Scientist: How does a nanobody grip a patch where glycine, alanine, methionine and isoleucine lie among charged side chains? It has to cover nonpolar surface without stranding a charge away from water. The target is a thioredoxin-dependent peroxiredoxin from an unclassified Methanocella.

Target sequence: MYRMGSRPQVGEKAPGFILRDCLGEDIGLSEYKGKRNVILAFYRGQSDKYSMEWLSQLRDDYIAFRGMDTEVLAVGPDNIENTLNIGGRYDIPFKLLCDPGLEVVRQYGVYDDIMDNAMTSAFLIDMEGIIRYMYVGKVPQDVPSNVELIKHLRDVISE

Starting nanobody: QVQLVESGGGLVQPGGRLRLSCAASGFEFKFYEMQWYRQSPGTERELVAAISVRGGITDYGDSVKGRFTISRDNAKTTVYLEMNSLKPEDTATYYCSAFDPTENYWGRGTQVTVSS

A model of the two together, with the target as the first chain:
């Protein structure tokens, strides 16, 4: 039994979660506190070409994100096996987390009930676990640019 | 004007130690990942070490892992390379680099020679 959470806002604490990654390891959001900023990206799965383009876009600047003490956690609806195939096919260097029940998607208030899937969305979470930036796409191809993500990361570094 | 000025190179015997420094000016140092590269004659320039903007992530080349330590002091706008257990194959010119997604900066290098 799951309830759709209210969408958290900029300045609020990011809801905690633990999900399995595509290697079967449990990944908790709290493990990044004090260590990494987190770009939390909700994507729609392997059959959505815009999601695959977006993961590739994030991949292309992953070295820059890492250099800013920032990890990328990408959450999708596929099972572990299919998520591992995404990682291999698109050479994804960051963590791909499996949310096949759409539990964390609902917890973040980014569930699309018409499509029964995530609204493509990104949350920038600082090292204190506070949401510093949020982007919720209106359509599957509506994603934040890496330039915009880096701009907000620079704001976090400045404070 | 951007400047990266390496210092601390020199001649040292095998098994010795050196500390390289790279003093940075003319840009907002805190936004840049800092890197050390080296190049010996007849080889390509290779990454030695890298350190993220807050120092939480460090990376090392396989040949120096466990012997070299990168660190940074953002208040002094300086990056360091502690070099222990030096070997003749560490002989090279060492370059400091500053990386940002839009621009890179390079120092002019400092010579390290490991020889009896």
């Amino acid at each position: 039994m799951y309830r759709m959470g209210s969408r958290p806002q900029v300045g609020e604490k990011a809801p905690g979660f633990i999900l399995r990654d595509c290697l079967g390891e449990d990944i908790g959001l709290s493990e990044y506190k004090g260590k990494r900023n987190v770009i939390l990206a909700f994507y729609r799965g392997q059959s959505d070409k815009y999601s695959m383009e977006w993961l590739s876009q994030l991949r292309d600047d992953y070295i820059a994100f890492r250099g800013m003490d920032t990890e990328v956690l990408a959450v999708g609806p596929d099972n572990i096996e299919n998520t591992l195939n995404i990682g291999g096919r698109y050479d994804i260097p960051f963590k791909l987390l499996c949310d096949p029940g759409l539990e964390v998607v609902r917890q973040y208030g980014v569930y699309d009930d018409i499509m029964d899937n995530a609204m493509t969305s990104a949350f920038l979470i600082d090292m204190e676990g506070i949401i510093r930036y949020m982007y919720v796409g209106k359509v599957p191809q509506d994603v934040p640019s890496n330039v915009e993500l880096i701009k907000h990361l620079r704001d976090v570094i400045s404070e | 004007q951007v400047q990266l000025v390496e210092s601390g190179g020199g001649l040292v015997q095998p098994g010795g130690r050196l500390r390289l420094s790279c003093a940075a000016s003319g840009f907002e140092f805190k936004f840049y990942e800092m890197q050390w590269y080296r190049q010996s004659p007849g080889t390509e320039r290779e990454l030695v070490a890298a350190i993220s903007v807050r120092g939480g992530i460090t990376d090392y080349g396989d040949s120096v892992k466990g012997r070299f330590t990168i660190s940074r002091d953002n208040a002094k706008t300086t990056v360091y390379l502690e070099m222990n257990s030096l070997k003749p194959e560490d002989t090279a010119t060492y370059y400091c680099s500053a990386f940002d997604p839009t621009e890179n900066y390079w120092g002019r290098g400092t010579q390290v020679t490991v020889s009896s």

Colleague: The structures are computed, and every outcome reflects a prediction about the interface, not a measured affinity. Numbering runs sequentially along each chain, with no antibody scheme. The binder's CDR2 loop lies along target Arg66 to Asp69, where a helix becomes a loop. CDR1 and CDR3 reach that helix and another carrying target Ile150, Arg154 and Ile157. Each variant is made from the best design so far, the parent.

Scientist: Take Arg54Lys and Gly56Phe in CDR2, with Pro101Ala in CDR3. Arg54 rests against target Asp69 and Met127, the backbones of Arg54 and Gly56 hydrogen-bond to Asp69, and Pro101 meets target Ala64 and Ile150.

Colleague: Predicted affinity increases, and this becomes the parent. The backbone bonds to Asp69 persist. Lys54 lies against target Ile157 and hydrogen-bonds to its backbone. Phe56 covers target Lys35, Asp69 and Met127 and adds a backbone bond to target Arg36, while Ala101 only grazes the proline's partners. The ring plausibly helps by burying surface, but no mutation can be credited separately.

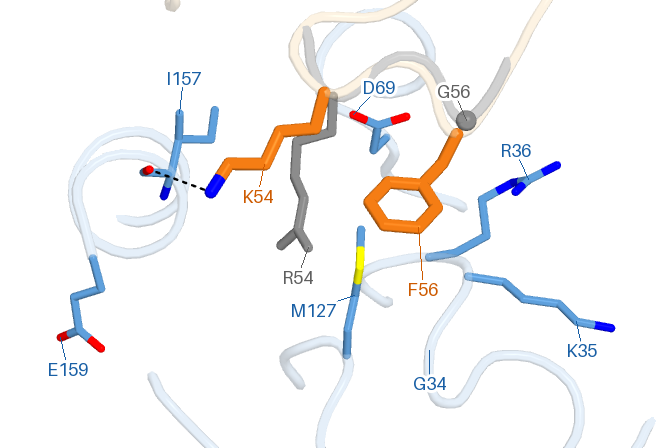
Gly56Phe and Arg54Lys, with old side chains in gray, new ones in orange, and target residues including Lys35, Asp69, Met127 and Ile157 in blue. Each close-up shows one of several predicted models, with close polar atoms joined by dashes; the text follows the consensus of the predictions, so the two can differ.

Scientist: What about Phe31Thr in CDR1 with Ser52Arg in CDR2? Phe31 leans on target Arg154 and Ile157. Ser52 sits against target Gly67 and Asp69, hydrogen-bonding to the latter.

Colleague: Predicted affinity decreases sharply, and the binder cannot be placed reliably, so there are no new contacts to read. Threonine may cover too little of the helix, or arginine may not fit where serine does.

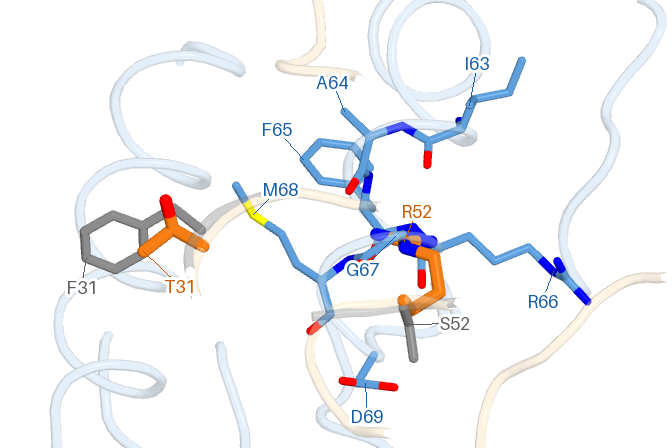
Ser52Arg and Phe31Thr overlaid on the parent's pose, with target Ile63 through Asp69.

Scientist: And Gly55Arg and Asp59Glu in CDR2, plus Ala101Trp? Gly55 just brushes target Asp69, Asp59 forms a salt bridge with target Arg66, and Ala101 grazes target Ala64 and Ile150.

Colleague: There is a large decrease in predicted affinity, with no dependable binding geometry. Every replacement is bigger, so crowding is a reasonable guess, though its source is unclear.

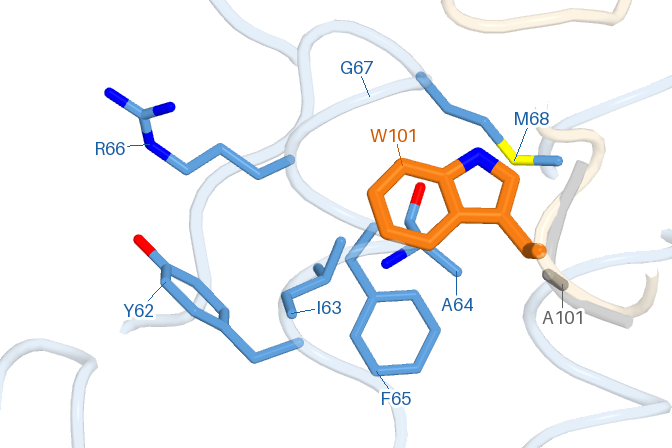
Ala101Trp superimposed on the parent's pose, with target Tyr62 through Met68.

Scientist: Suppose that same glycine, at the edge of target Asp69, changes alone, as Gly55Ser.

Colleague: Predicted affinity increases, and Ser55 is carried forward. It still hardly reaches Asp69, and a backbone hydrogen bond from binder Ile57 to Asp69 disappears. The contacts do not explain the gain.

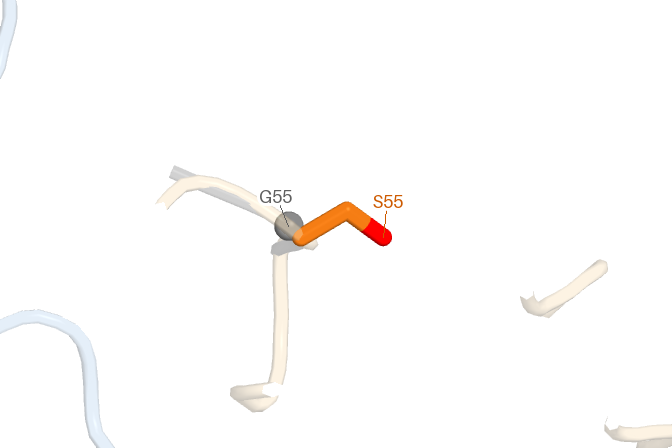
Gly55Ser, with no target residue near enough to be drawn.

Scientist: What does Val53Asn do? This CDR2 valine nestles against target Met68 and Ile157, and its backbone hydrogen-bonds to that of target Gly67.

Colleague: It decreases predicted affinity greatly and leaves the complex without a clear arrangement. The valine probably fills a nonpolar niche between the helices, where an amide would give up water without finding good partners.

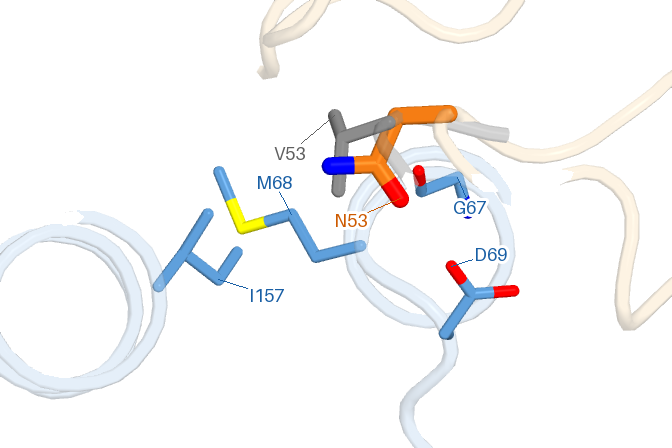
Val53Asn beside target Gly67, Met68, Asp69 and Ile157.

Scientist: How about Ser55His, where the serine has only glancing contact with target Asp69?

Colleague: Predicted affinity decreases steeply, and no placement is trustworthy. Since glycine and serine are both accommodated, this part of the loop may need a small residue to keep its shape. Little contact does not mean freedom to change.

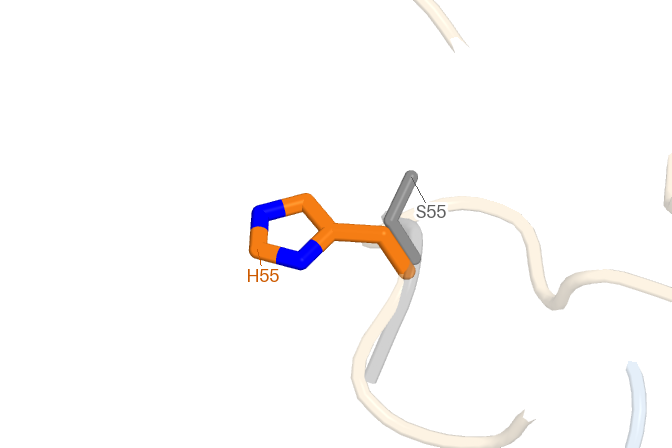
Ser55His, with no target residue within drawing distance.

Scientist: Consider Val53Thr, Lys54Tyr and, in CDR3, Asp100Glu. Val53 meets target Gly67, Met68 and Ile157, Lys54 bonds to target Asp69 and Ile157, and Asp100 pairs with target Arg154.

Colleague: Together they bring a large decrease in predicted affinity and an uncertain pose. Threonine would put a hydroxyl into the niche that seems to reject asparagine, but the bulky tyrosine or the longer acid could also be responsible.

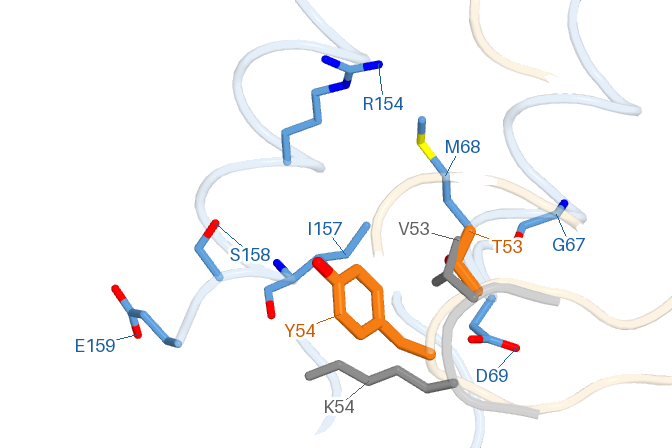
Val53Thr and Lys54Tyr laid over the parent's pose, near target Gly67, Met68, Asp69 and Ile157.

Scientist: What of Phe31Ile, Val53Pro and Asp59Trp? Phe31 covers target Arg154 and Ile157, Val53 bonds to target Gly67 beside Met68, and Asp59 pairs with target Arg66.

Colleague: Predicted affinity decreases markedly, with no convincing complex. Proline lacks a backbone NH and could disrupt the pairing with Gly67, while tryptophan cannot form the salt bridge. Neither effect can be separated from losing the Phe31 ring.

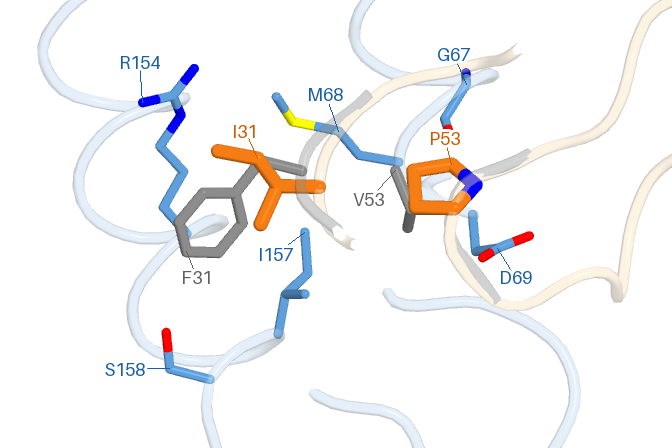
Val53Pro and Phe31Ile on the parent's pose, with target Gly67, Met68, Arg154 and Ile157.

Scientist: And Ser52Asp alone? The serine touches target Gly67 and hydrogen-bonds to target Asp69.

Colleague: A large decrease in predicted affinity follows, and the binder's position is unresolved. A carboxylate beside Asp69 would likely replace a hydrogen bond with repulsion. The variant containing Arg52 also fares poorly, so size may matter as well as charge.

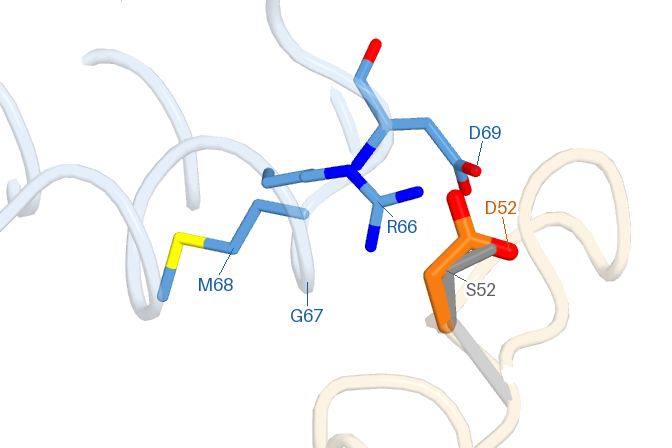
Ser52Asp overlaid on the parent's pose, beside target Arg66 through Asp69.

Scientist: How do Phe56Ile, Asp100Ser and Ala101Arg fare together? Phe56 lies over target Lys35, Asp69 and Met127, with a backbone bond to Asp69. Asp100 makes a salt bridge to target Arg154, and Ala101 scarcely reaches target Ala64 and Ile150.

Colleague: Predicted affinity decreases by a wide margin, and the geometry is too uncertain to assign contacts. Losing both a broad ring and a salt bridge could account for it, and the new arginine might also crowd the helices.

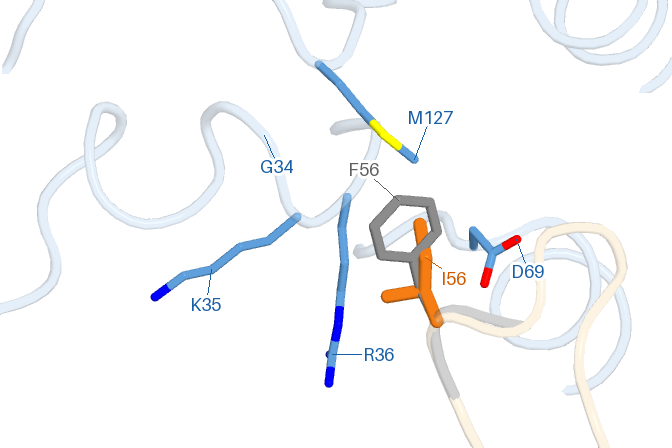
Phe56Ile beside target Lys35, Arg36, Asp69 and Met127.

Scientist: What if Ser52Arg comes with Ala101Leu? That changes the serine at target Gly67 and Asp69, and the alanine skimming target Ala64 and Ile150.

Colleague: Predicted affinity decreases sharply, without a reliable pose. Arginine complements Asp69 in charge, but may have no room so near the target backbone. Both variants containing it carry another mutation, so that remains an inference.

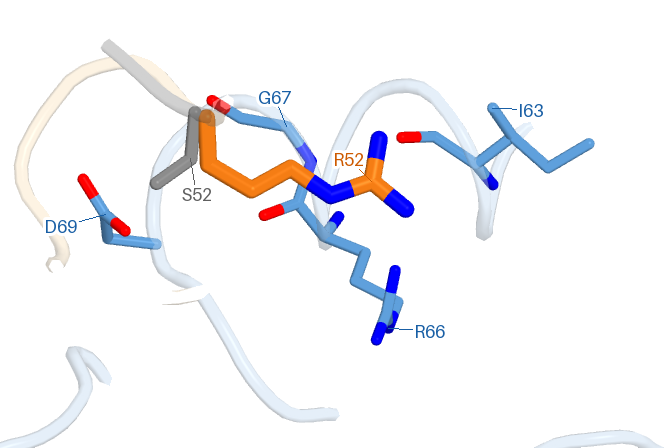
Ser52Arg superimposed on the parent's pose, with target Ile63, Arg66, Gly67 and Asp69.

Scientist: Take Lys54Tyr with Phe99Leu in CDR3. Lys54 bonds to target Asp69 and Ile157, and Phe99 rests on target Ile63 and Ala64.

Colleague: The pair decreases predicted affinity greatly, and no clear arrangement emerges. Tyrosine may be unable to reproduce the lysine's bond to the Ile157 backbone, and leucine may cover the helix less well than a flat ring.

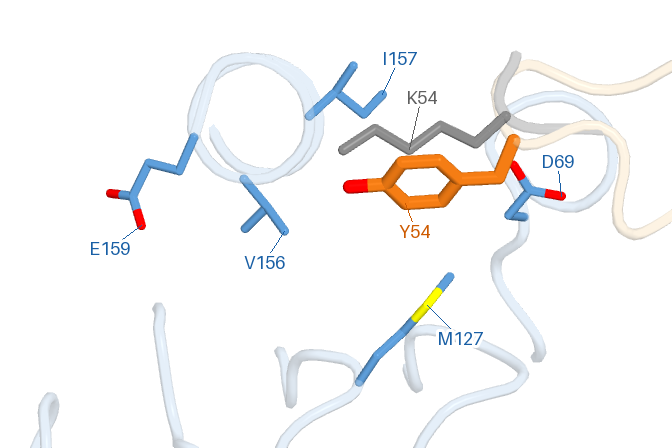
Lys54Tyr on the parent's pose, near target Asp69, Met127, Ile157 and Glu159.

Scientist: What about Val53Ile and Ile57Leu, both in CDR2? Val53 sits among target Gly67, Met68 and Ile157, and Ile57 lies against target Arg36 and Arg66.

Colleague: The decrease in predicted affinity is large, and the binder finds no settled position. Both replacements remain nonpolar, so shape is the likelier problem, whether from the extra carbon at 53 or the shifted branch at 57.

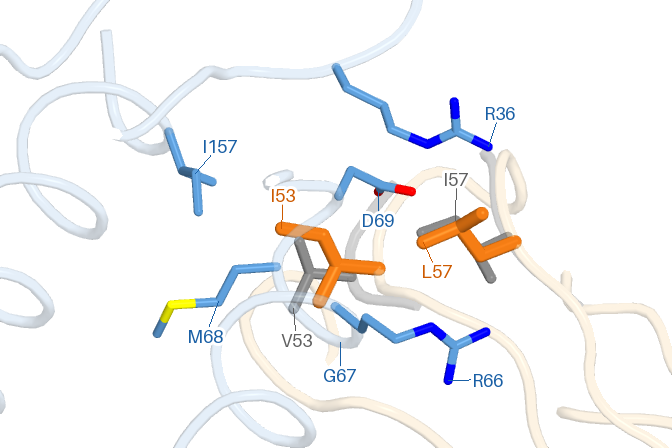
Val53Ile and Ile57Leu, with target Arg36, Arg66, Met68 and Ile157.

Scientist: And Glu33Trp in CDR1, where the glutamate rests on target Gly67?

Colleague: Predicted affinity decreases. Trp33 reaches target Arg66 as well as Gly67, but binder Phe99 loses its contact with target Ile63. The large ring may gain its own contact at the expense of CDR3's fit.

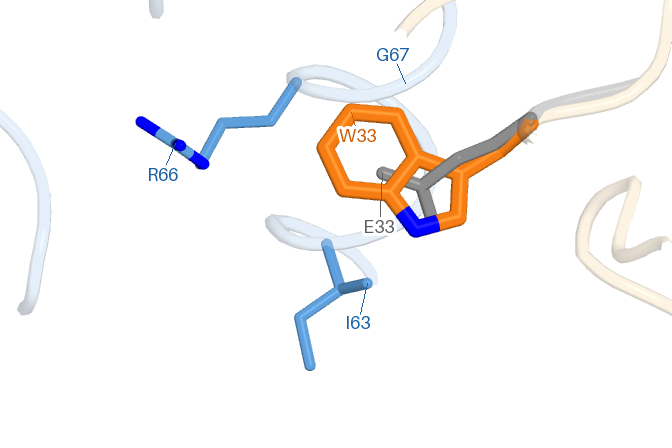
Glu33Trp next to target Ile63, Arg66 and Gly67.

Scientist: Consider Phe56Leu, Ile57Leu and Ala101Lys. Phe56 covers target Lys35, Asp69 and Met127, Ile57 meets target Arg36 and Arg66, and Ala101 brushes target Ala64 and Ile150.

Colleague: Predicted affinity decreases steeply. Leu56 keeps Asp69 and Met127 but loses Lys35, while Leu57 retains both arginines. Lys101 forms a salt bridge with target Asp61 and touches target Asn146, Val147 and Ile150. Those additions may not repay the lost ring or the cost of partly burying a charge, although the mutations cannot be judged separately.

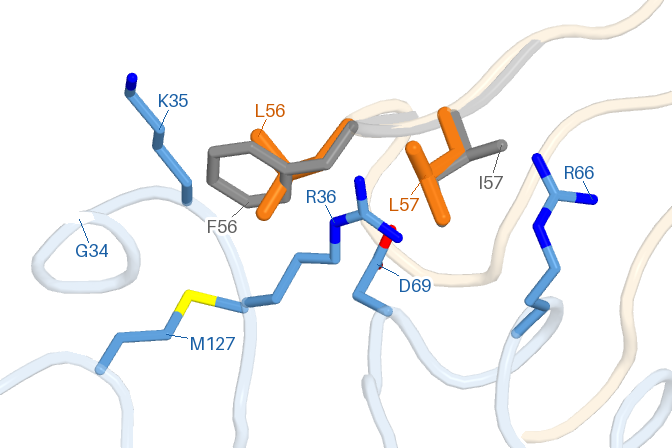
Phe56Leu and Ile57Leu, with target Lys35, Arg36, Arg66, Asp69 and Met127.

Scientist: What of Thr58Lys in CDR2 and Asn104His in CDR3? Neither original residue has a consistent contact with the target.

Colleague: Predicted affinity increases, and both mutations join the parent. Neither new residue touches the target consistently either, so the contacts offer no explanation, and either mutation could be responsible.

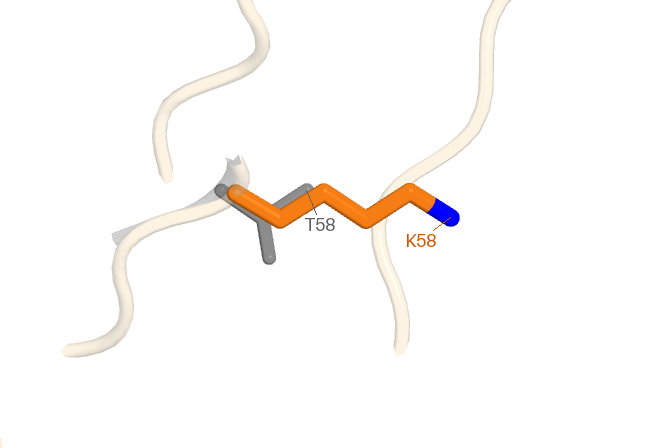
Thr58Lys, with no target residue close enough to appear.

Scientist: How about Phe31Glu with Phe99Ile? Phe31 leans on target Arg154 and Ile157, and Phe99 on target Ile63 and Ala64.

Colleague: They cause a large decrease in predicted affinity and leave the placement in doubt. Glutamate could in principle pair with Arg154, but removing both rings probably sacrifices too much nonpolar coverage of the helices.

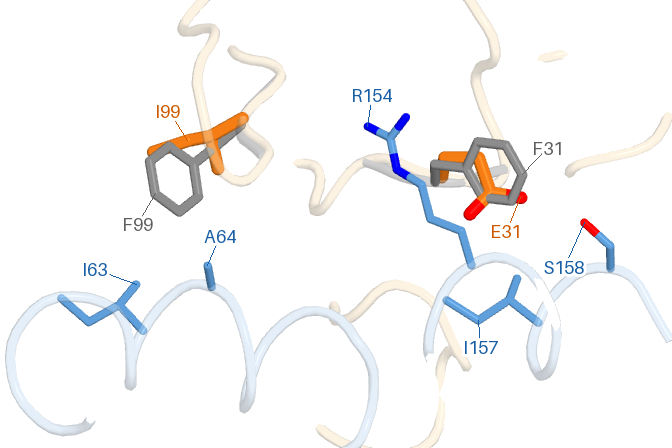
Phe99Ile and Phe31Glu overlaid on the parent's pose, with target Ile63, Ala64, Arg154 and Ile157.

Scientist: Which design is best overall?

Colleague: The one carrying Arg54Lys, Gly55Ser, Gly56Phe, Thr58Lys, Pro101Ala and Asn104His. Its predicted affinity is far above the starting design's, and its interface is modelled with confidence.

Final nanobody: QVQLVESGGGLVQPGGRLRLSCAASGFEFKFYEMQWYRQSPGTERELVAAISVKSFIKDYGDSVKGRFTISRDNAKTTVYLEMNSLKPEDTATYYCSAFDATEHYWGRGTQVTVSS

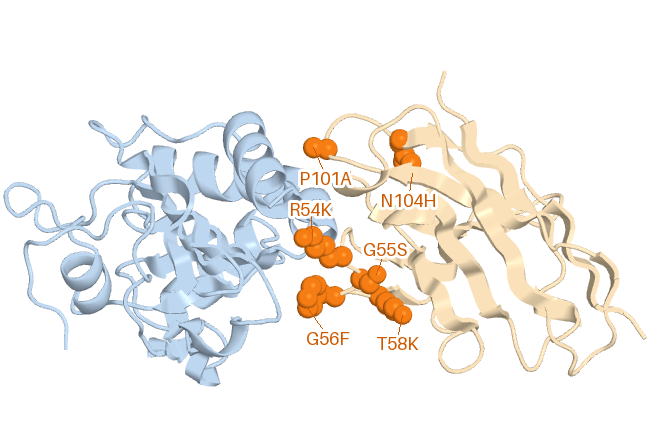
The whole final complex, with the target in pale blue, the binder in pale orange, and side chains that differ from the start as orange spheres.

Scientist: So what does this target want from a binder?

Colleague: The predictions favor a closely fitted CDR2. Small, neutral Ser52 hydrogen-bonds to target Asp69, as do the backbones of binder residues 54 and 56. Compact, nonpolar Val53 sits against target Met68 and Ile157 and pairs with the backbone of target Gly67. Lys54 reaches the backbone of target Ile157, serine suits position 55, Phe56 spreads over target Lys35 and Met127, and Ile57 lies along target Arg36 and Arg66. Around this loop, the binder's Phe31 and Phe99 rings cover the helices, while its Asp59 and Asp100 pair with target Arg66 and Arg154, respectively.

Single mutations argue against an acid at binder position 52, a polar amide at 53, histidine at 55 and tryptophan at 33. Variants that replace these phenylalanines or aspartates, or put a large residue at 101, also have lower predicted affinity, though those changes only appear alongside others.